Nanobody substitutions against an Agenet domain protein

The target is an Agenet domain-containing protein from fabids, possibly a single domain of it: MEFQRGEQVEICSNEEGFRGSYYEATVIKRLTTSSYAVQYKNLLEDDESGPLIEVVSSDEIRPLPPNPSMQSPVSRFVMFDKVDAFHNDGWWVGKIVGKAYSFYYVSFDTTGDAIPYHVSKLRVHQDWVKGKWISSK

The starting nanobody is: QVQLQESGGGLVQAGGSLRLSCVASGRTFGSNTMVWFRQAPGKERKFVAAITPSGTYYAESVKGRFTISRDNAKNTVHLQMNSLKPEDTAVYYCHSFDPEILEQYWGKGTQVTVSS

Predicted complex (target, then binder):
Amino acid sequence: MEFQRGEQVEICSNEEGFRGSYYEATVIKRLTTSSYAVQYKNLLEDDESGPLIEVVSSDEIRPLPPNPSMQSPVSRFVMFDKVDAFHNDGWWVGKIVGKAYSFYYVSFDTTGDAIPYHVSKLRVHQDWVKGKWISSK
Amino acid sequence: QVQLQESGGGLVQAGGSLRLSCVASGRTFGSNTMVWFRQAPGKERKFVAAITPSGTYYAESVKGRFTISRDNAKNTVHLQMNSLKPEDTAVYYCHSFDPEILEQYWGKGTQVTVSS
């Protein structure tokens, strides 16, 4: 699959500290058969001069996932649902392990912590496989 | 079984400070998530701050004004509340989540009232 200039994408970096995350970006241009320049939506350059721009490999890019609320808003999750939690300007993959009012406890494989997130900070986790979205269940 | 006892609530002028404490009796290991929720009259309980083994987390409305901390040796969690505003008026609840057994526990709450 080839991404076009201006296309909205998510970056799943293979870099240390970003495994299990998705950060929104816009494609600037394709640089090679396997690499793209992208501009991040929410991340800044180290000197805060502007949005972070970086070269990523094509295996670190996917389209934006479809909005799961278009037909039936997801306002509830059940135990062990695989979810993405919005944290540090990106989406982090975890699992529902508890609920308190409008907040869910999400467990992350990397830390073992259970962190509370408001339901508005959660989305159903989806995988981009062979050009298709597959919801985790 | 875990029992939670909050203290430190009261009446304070806007701009003032309060320090809430939550003492846990029973087994609360450093792996538990300890949380402060608050509930204004007629509203649902809302997240204020949490502390986990790896970090602290704050609602946007309190970030920079409130600080959560824990003393594992005393099984105590604190909420330092500075620059208090009338909209901070609520019952503050201590909440513990044990990720190993998937159990949660609530304190009875302590009233915080911020007058203008």

The site consists of target strands carrying F80, H87, V97, F103, Y105 and I115 to Y117, and target loops carrying Y101 and F108 to A114. Numbering is sequential along each chain, with no antibody scheme, and residues are the nanobody's unless marked as the target's. All structures and outcomes here are computed, and none has been checked by experiment. Each mutant is built on and compared with the incumbent, the best design so far.

Q: What does S54I+Y57W+F97L do to the starting design?

A: Predicted affinity rises, and this mutant becomes the incumbent. In CDR2, S54 hydrogen bonded to target D113, whereas I54 packs against target H87 and I115. W57 keeps the tyrosine's contact with target I115, reaches target H87 and hydrogen bonds to the backbone of target P116. In CDR3, F97 covered target V97, G98, Y105 and A114, while L97 retains only target Y105. Better nonpolar cover from CDR2 may explain the gain, though no substitution is isolated.

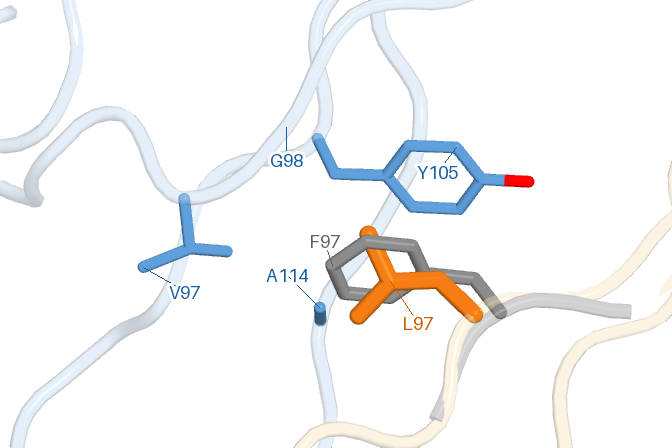
F97L beside target V97, G98, Y105 and A114, with the old side chain gray, the new one orange and target residues blue. Here and below, any dashes link polar atoms that lie close in one sampled model; a bond that most other predictions lack is treated as absent in the text.

Q: How does P53G+I54R+L102M compare?

A: It ranks worse. G53 loses the proline's contact with target D113. R54 forms a salt bridge with that aspartate and hydrogen bonds to the backbone of target T111, but leaves target H87 and I115. In CDR3, M102 adds target M79 to the leucine's partners, target F80 and V97. The new bonds apparently do not repay the lost packing or a looser CDR2.

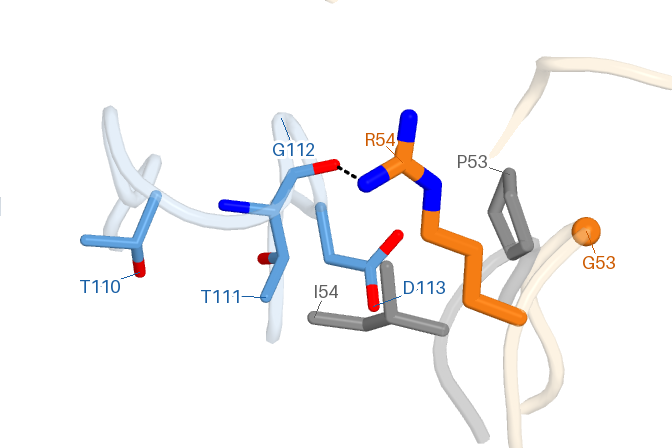
I54R and P53G near target T111 and D113, with the old binder overlaid on the new pose.

Q: What follows from N32I+T33G+L97V?

A: Computed binding goes down sharply, and no reliable pose emerges. In the incumbent's CDR1, the N32 backbone bonds to target D113, while T33 bonds to the backbone of target A114 and rests on target P116. Glycine removes that side chain just as valine shortens the one facing target Y105, but the blame cannot be apportioned.

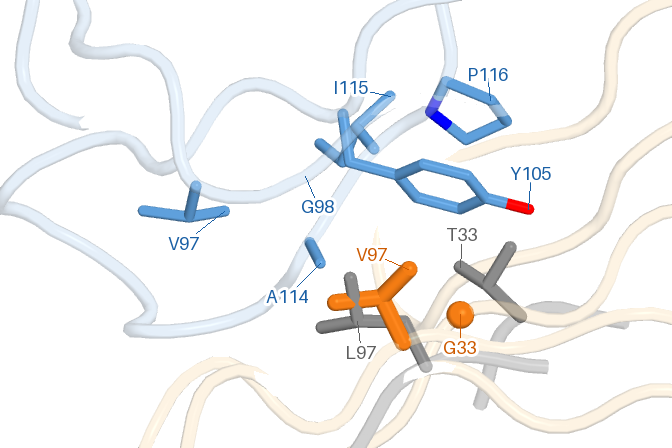
L97V and T33G with target Y105, A114 and P116.

Q: Where does I54G+W57Y+Q104L land?

A: It scores below the incumbent. G54 offers only a backbone hydrogen bond to target D113, and Y57 holds target I115 but loses target H87 and P116. In CDR3, L104 exchanges the glutamine's bond to the backbone of target K99 for packing on target Y105. Both mutants that have lost I54 do worse, which suggests that nonpolar bulk is useful there.

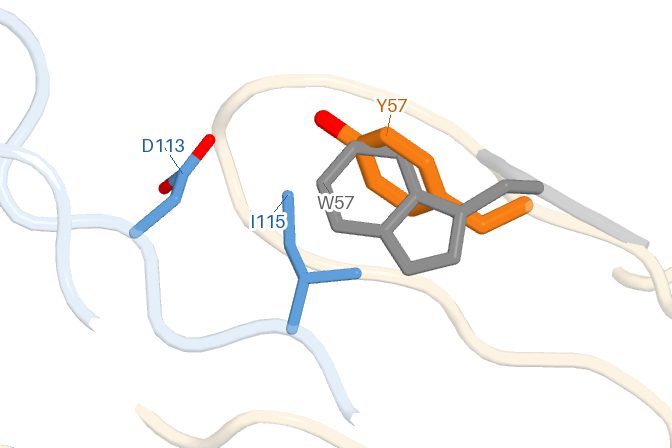
W57Y near target D113 and I115, with the old binder overlaid on the new pose.

Q: What is the effect of N32R+A50G+S96D+L97F?

A: Predicted affinity falls steeply. F97 recovers all its original contacts, but R32 loses the backbone bond to target D113. G50 and D96 give up faint contacts with target P116 and Y105, respectively, and T52 in CDR2 slips off target I115 and P116. Two new charges without steady partners may be costly, and the restored aromatic contacts do not rescue the combination.

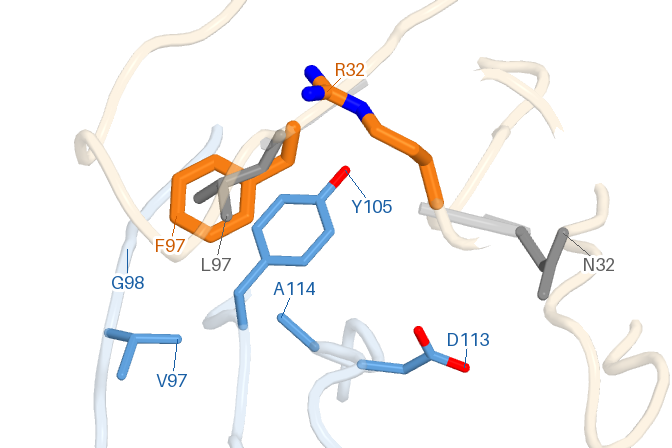
L97F and N32R with target V97, G98, Y105, D113 and A114.

Q: How does P53R+S96I+L102Y fare?

A: It is inferior by the score. R53 trades packing on target D113 for a hydrogen bond to the backbone of target T111, and I96 has no lasting partner. Y102 adds target M79 to F80 and V97, as methionine did. Both mutants that replace P53 and L102 lose, so either residue could be the one worth keeping.

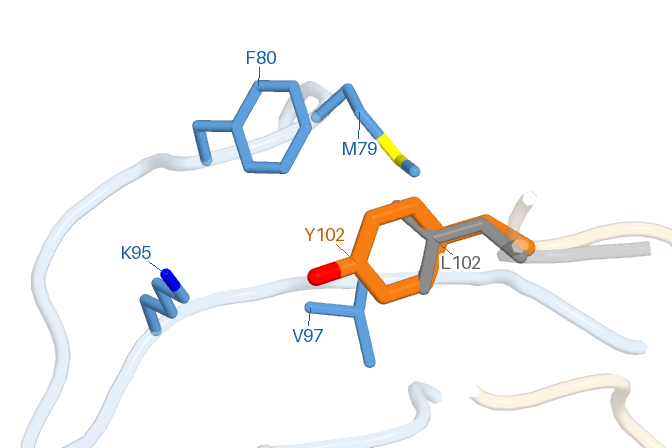
L102Y beside target M79, F80, K95 and V97.

Q: What happens with S31N+T52D+L97F?

A: It ranks far worse, with no dependable placement. S31 only grazed target D113, and F97 fitted against target Y105 in the starting design. Suspicion therefore falls on T52D, which puts a charge where threonine packed against the nonpolar target I115 and P116.

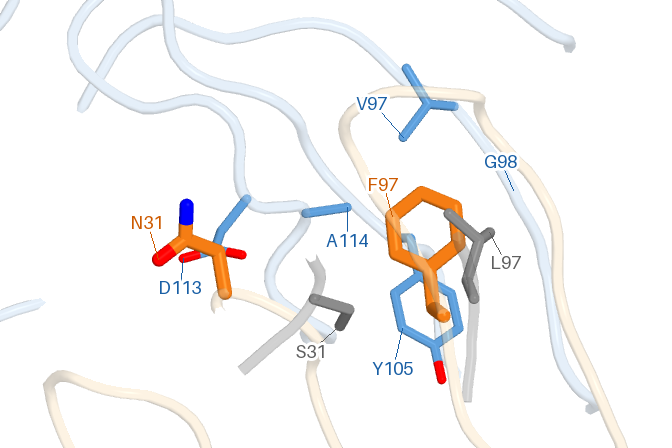
L97F and S31N near target Y105, D113 and A114, overlaid on the incumbent's pose.

Q: And with N32S+T33N+H95K?

A: Computed binding drops a long way, and the pose is uncertain. H95, at the base of CDR3, both packed against and hydrogen bonded to target Y105, a pairing that a flexible, charged lysine would struggle to reproduce. The CDR1 substitutions may also disturb the bonds to target D113 and A114.

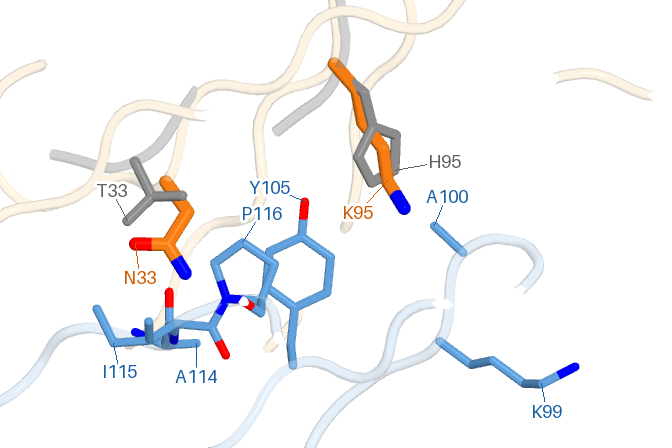
T33N and H95K near target Y105, A114 and P116, overlaid on the incumbent's pose.

Q: What does S31L+N32G+T52E+I54R give?

A: A score far below the incumbent's, with no settled pose. Positions 52 and 54 both packed on target I115, and both now carry charges, which probably suit that surface poorly. Glycine at 32 could also loosen the backbone that bonded to target D113.

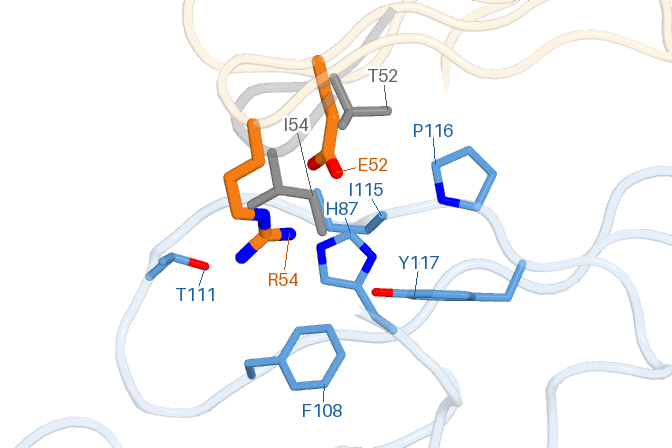
T52E and I54R near target H87, I115 and P116, overlaid on the incumbent's pose.

Q: How does T33K+T52S+I54F+Q104V rank?

A: Much worse, and it cannot be docked with confidence. The threonines that touched target P116 become a long lysine and a smaller serine, and valine cannot make the glutamine's side-chain bond to target K99. Any effect of phenylalanine beside target H87 and I115 is hidden among these changes.

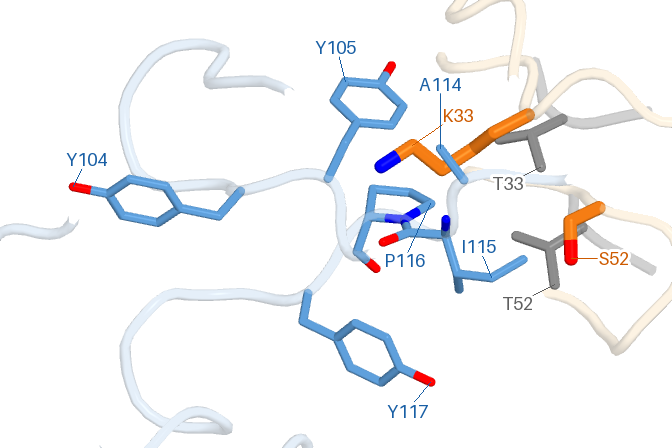
T33K and T52S near target A114, I115 and P116, overlaid on the incumbent's pose.

Q: What comes of G30I+V35F+I54F+L97V?

A: Predicted affinity falls heavily, leaving no trustworthy pose. In CDR1, G30 had no regular partner, and V35 just brushed target Y105 and P116. A phenylalanine at 35 may crowd that space, though the substitutions at 54 and 97 also alter interface residues.

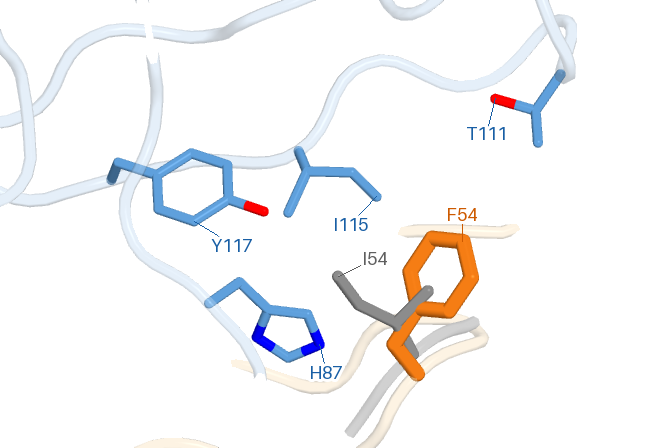
I54F near target H87, T111, I115 and Y117, overlaid on the incumbent's pose.

Q: How does H95T+S96F+L97Y do?

A: It is markedly inferior by the score, and its position is unresolved. All three original residues touched target Y105, S96 only lightly. Losing the histidine ring while adding two large aromatics plausibly spoils the fit around that tyrosine.

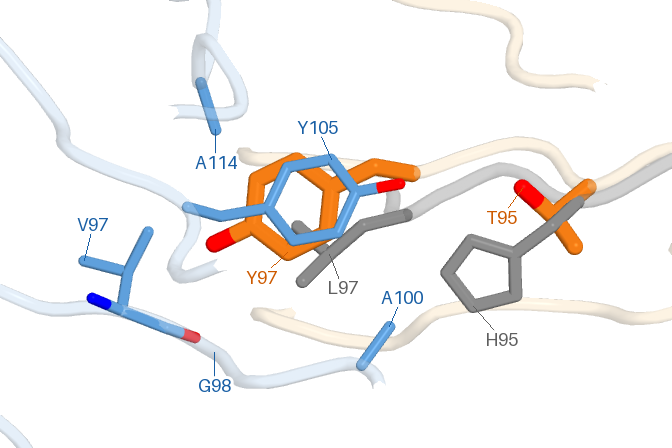
L97Y and H95T near target V97, Y105 and A114, overlaid on the incumbent's pose.

Q: What about G30N+V35T+I54F+L97V?

A: Computed binding goes up, and this mutant takes over as incumbent. T35, close to valine in size, uses its hydroxyl to hydrogen bond to target Y105. F54 keeps target H87 and I115 and adds target F108. The binder's V97 packs on target Y105 and A114, while N30 only skims target D113. Nearby, T33 shifts from target A114 and P116 toward target D113, and P99 in CDR3 gains target A114.

The same I54F+L97V did far worse alongside G30I+V35F, so the difference lies at 30 and 35. The new hydrogen bond makes 35 the likelier cause.

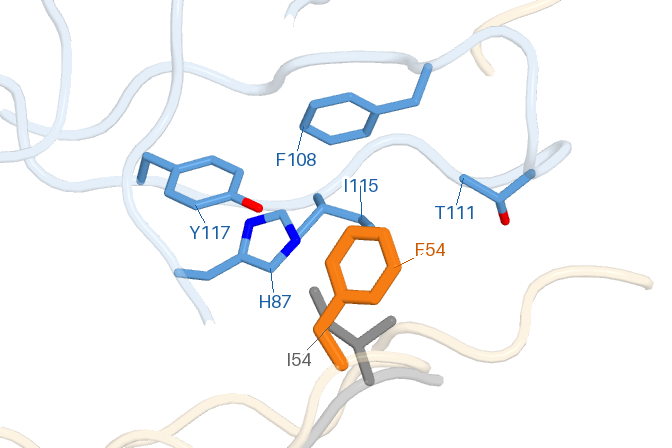
I54F beside target H87, F108, I115 and Y117.

Q: What does W57F+V97Y+P99G+L102M do to this incumbent?

A: It ranks far worse and yields no credible pose. F57 has less surface for target I115 and Y117, and G99 removes a rigid ring from target D113 and A114. Tyrosine may fit poorly where valine met target Y105, and M102 alters the residue on target M79, F80 and V97. None can be singled out.

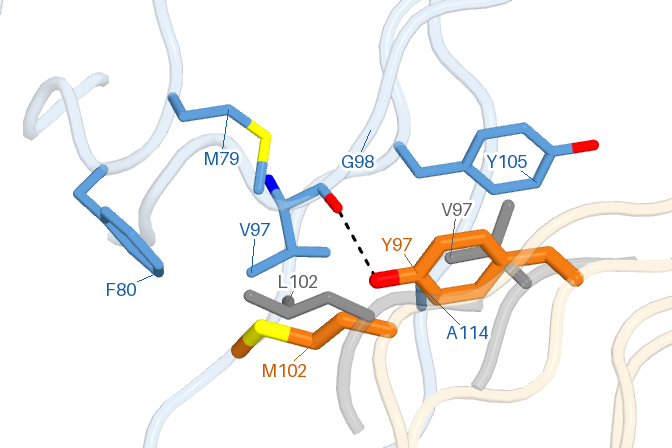
V97Y and L102M with target M79, F80, V97, Y105 and A114.

Q: Where does S31L+N32H+F54D+W57Y stand?

A: Far below the incumbent, again without a convincing pose. D54 replaces the ring that lay on target H87, F108 and I115 with a negative charge, near the likewise negative target D113. Y57 shrinks the other CDR2 aromatic, and the CDR1 substitutions may unsettle the N32 backbone bond.

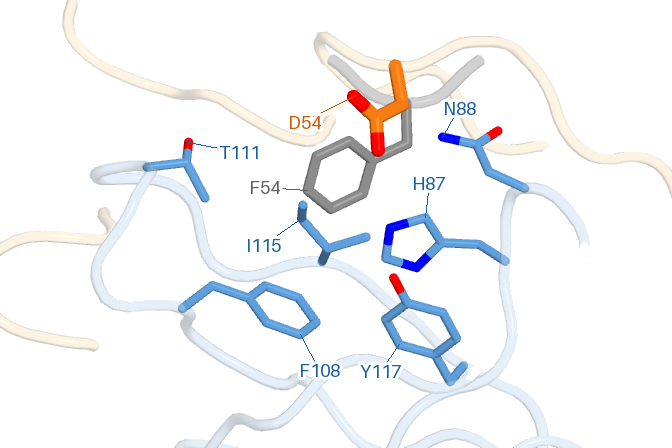
F54D near target H87, F108 and I115, overlaid on the incumbent's pose.

Q: What results from S31D+F54Y+V97I?

A: Predicted affinity falls sharply, and the nanobody is modelled in a different pose. Y54 leaves its patch for target Q4, G6 and E7, I97 moves from target Y105 and A114 to target I28 and I53, and D31 grazes target R5. Repulsion between D31 and target D113, or an awkward hydroxyl at 54, could contribute, but the new contacts do not explain the move.

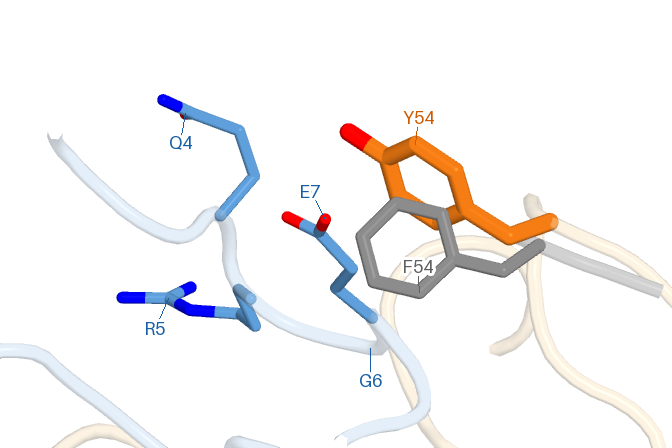
F54Y beside target Q4, R5, G6 and E7, with the old binder overlaid on the new pose.

The best design overall carries G30N+V35T+S54F+Y57W+F97V and ranks better than the start, with a moderately confident predicted interface: QVQLQESGGGLVQAGGSLRLSCVASGRTFNSNTMTWFRQAPGKERKFVAAITPFGTWYAESVKGRFTISRDNAKNTVHLQMNSLKPEDTAVYYCHSVDPEILEQYWGKGTQVTVSS

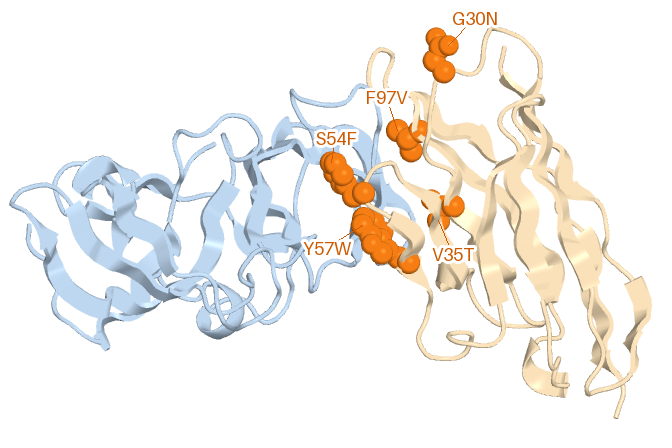
The whole final complex, with the target pale blue, the binder pale orange and side chains that differ from the start as orange spheres.

For this target, the predictions favor a largely nonpolar CDR2: phenylalanine at 54 on target H87, F108 and I115, tryptophan at 57 on target I115 and Y117, and T52 and P53 retained. Around target Y105 they favor hydrogen bonds from T35 and H95, with a compact aliphatic residue at 97. N32, T33 and P99 hold the target loop at D113, L102 covers target M79, F80 and V97, and Q104 bonds to the backbone of target K99. Framework residues F37, F47 and W106, never varied, rest on target A100, Y101 and F103.

The predictions disfavor charges at 52 and 54, a bulky residue at 35, tyrosine at 97, and replacing N32, T33 or H95. Every mutant combined several substitutions, so these preferences are inferred from combinations and remain tentative for any single position.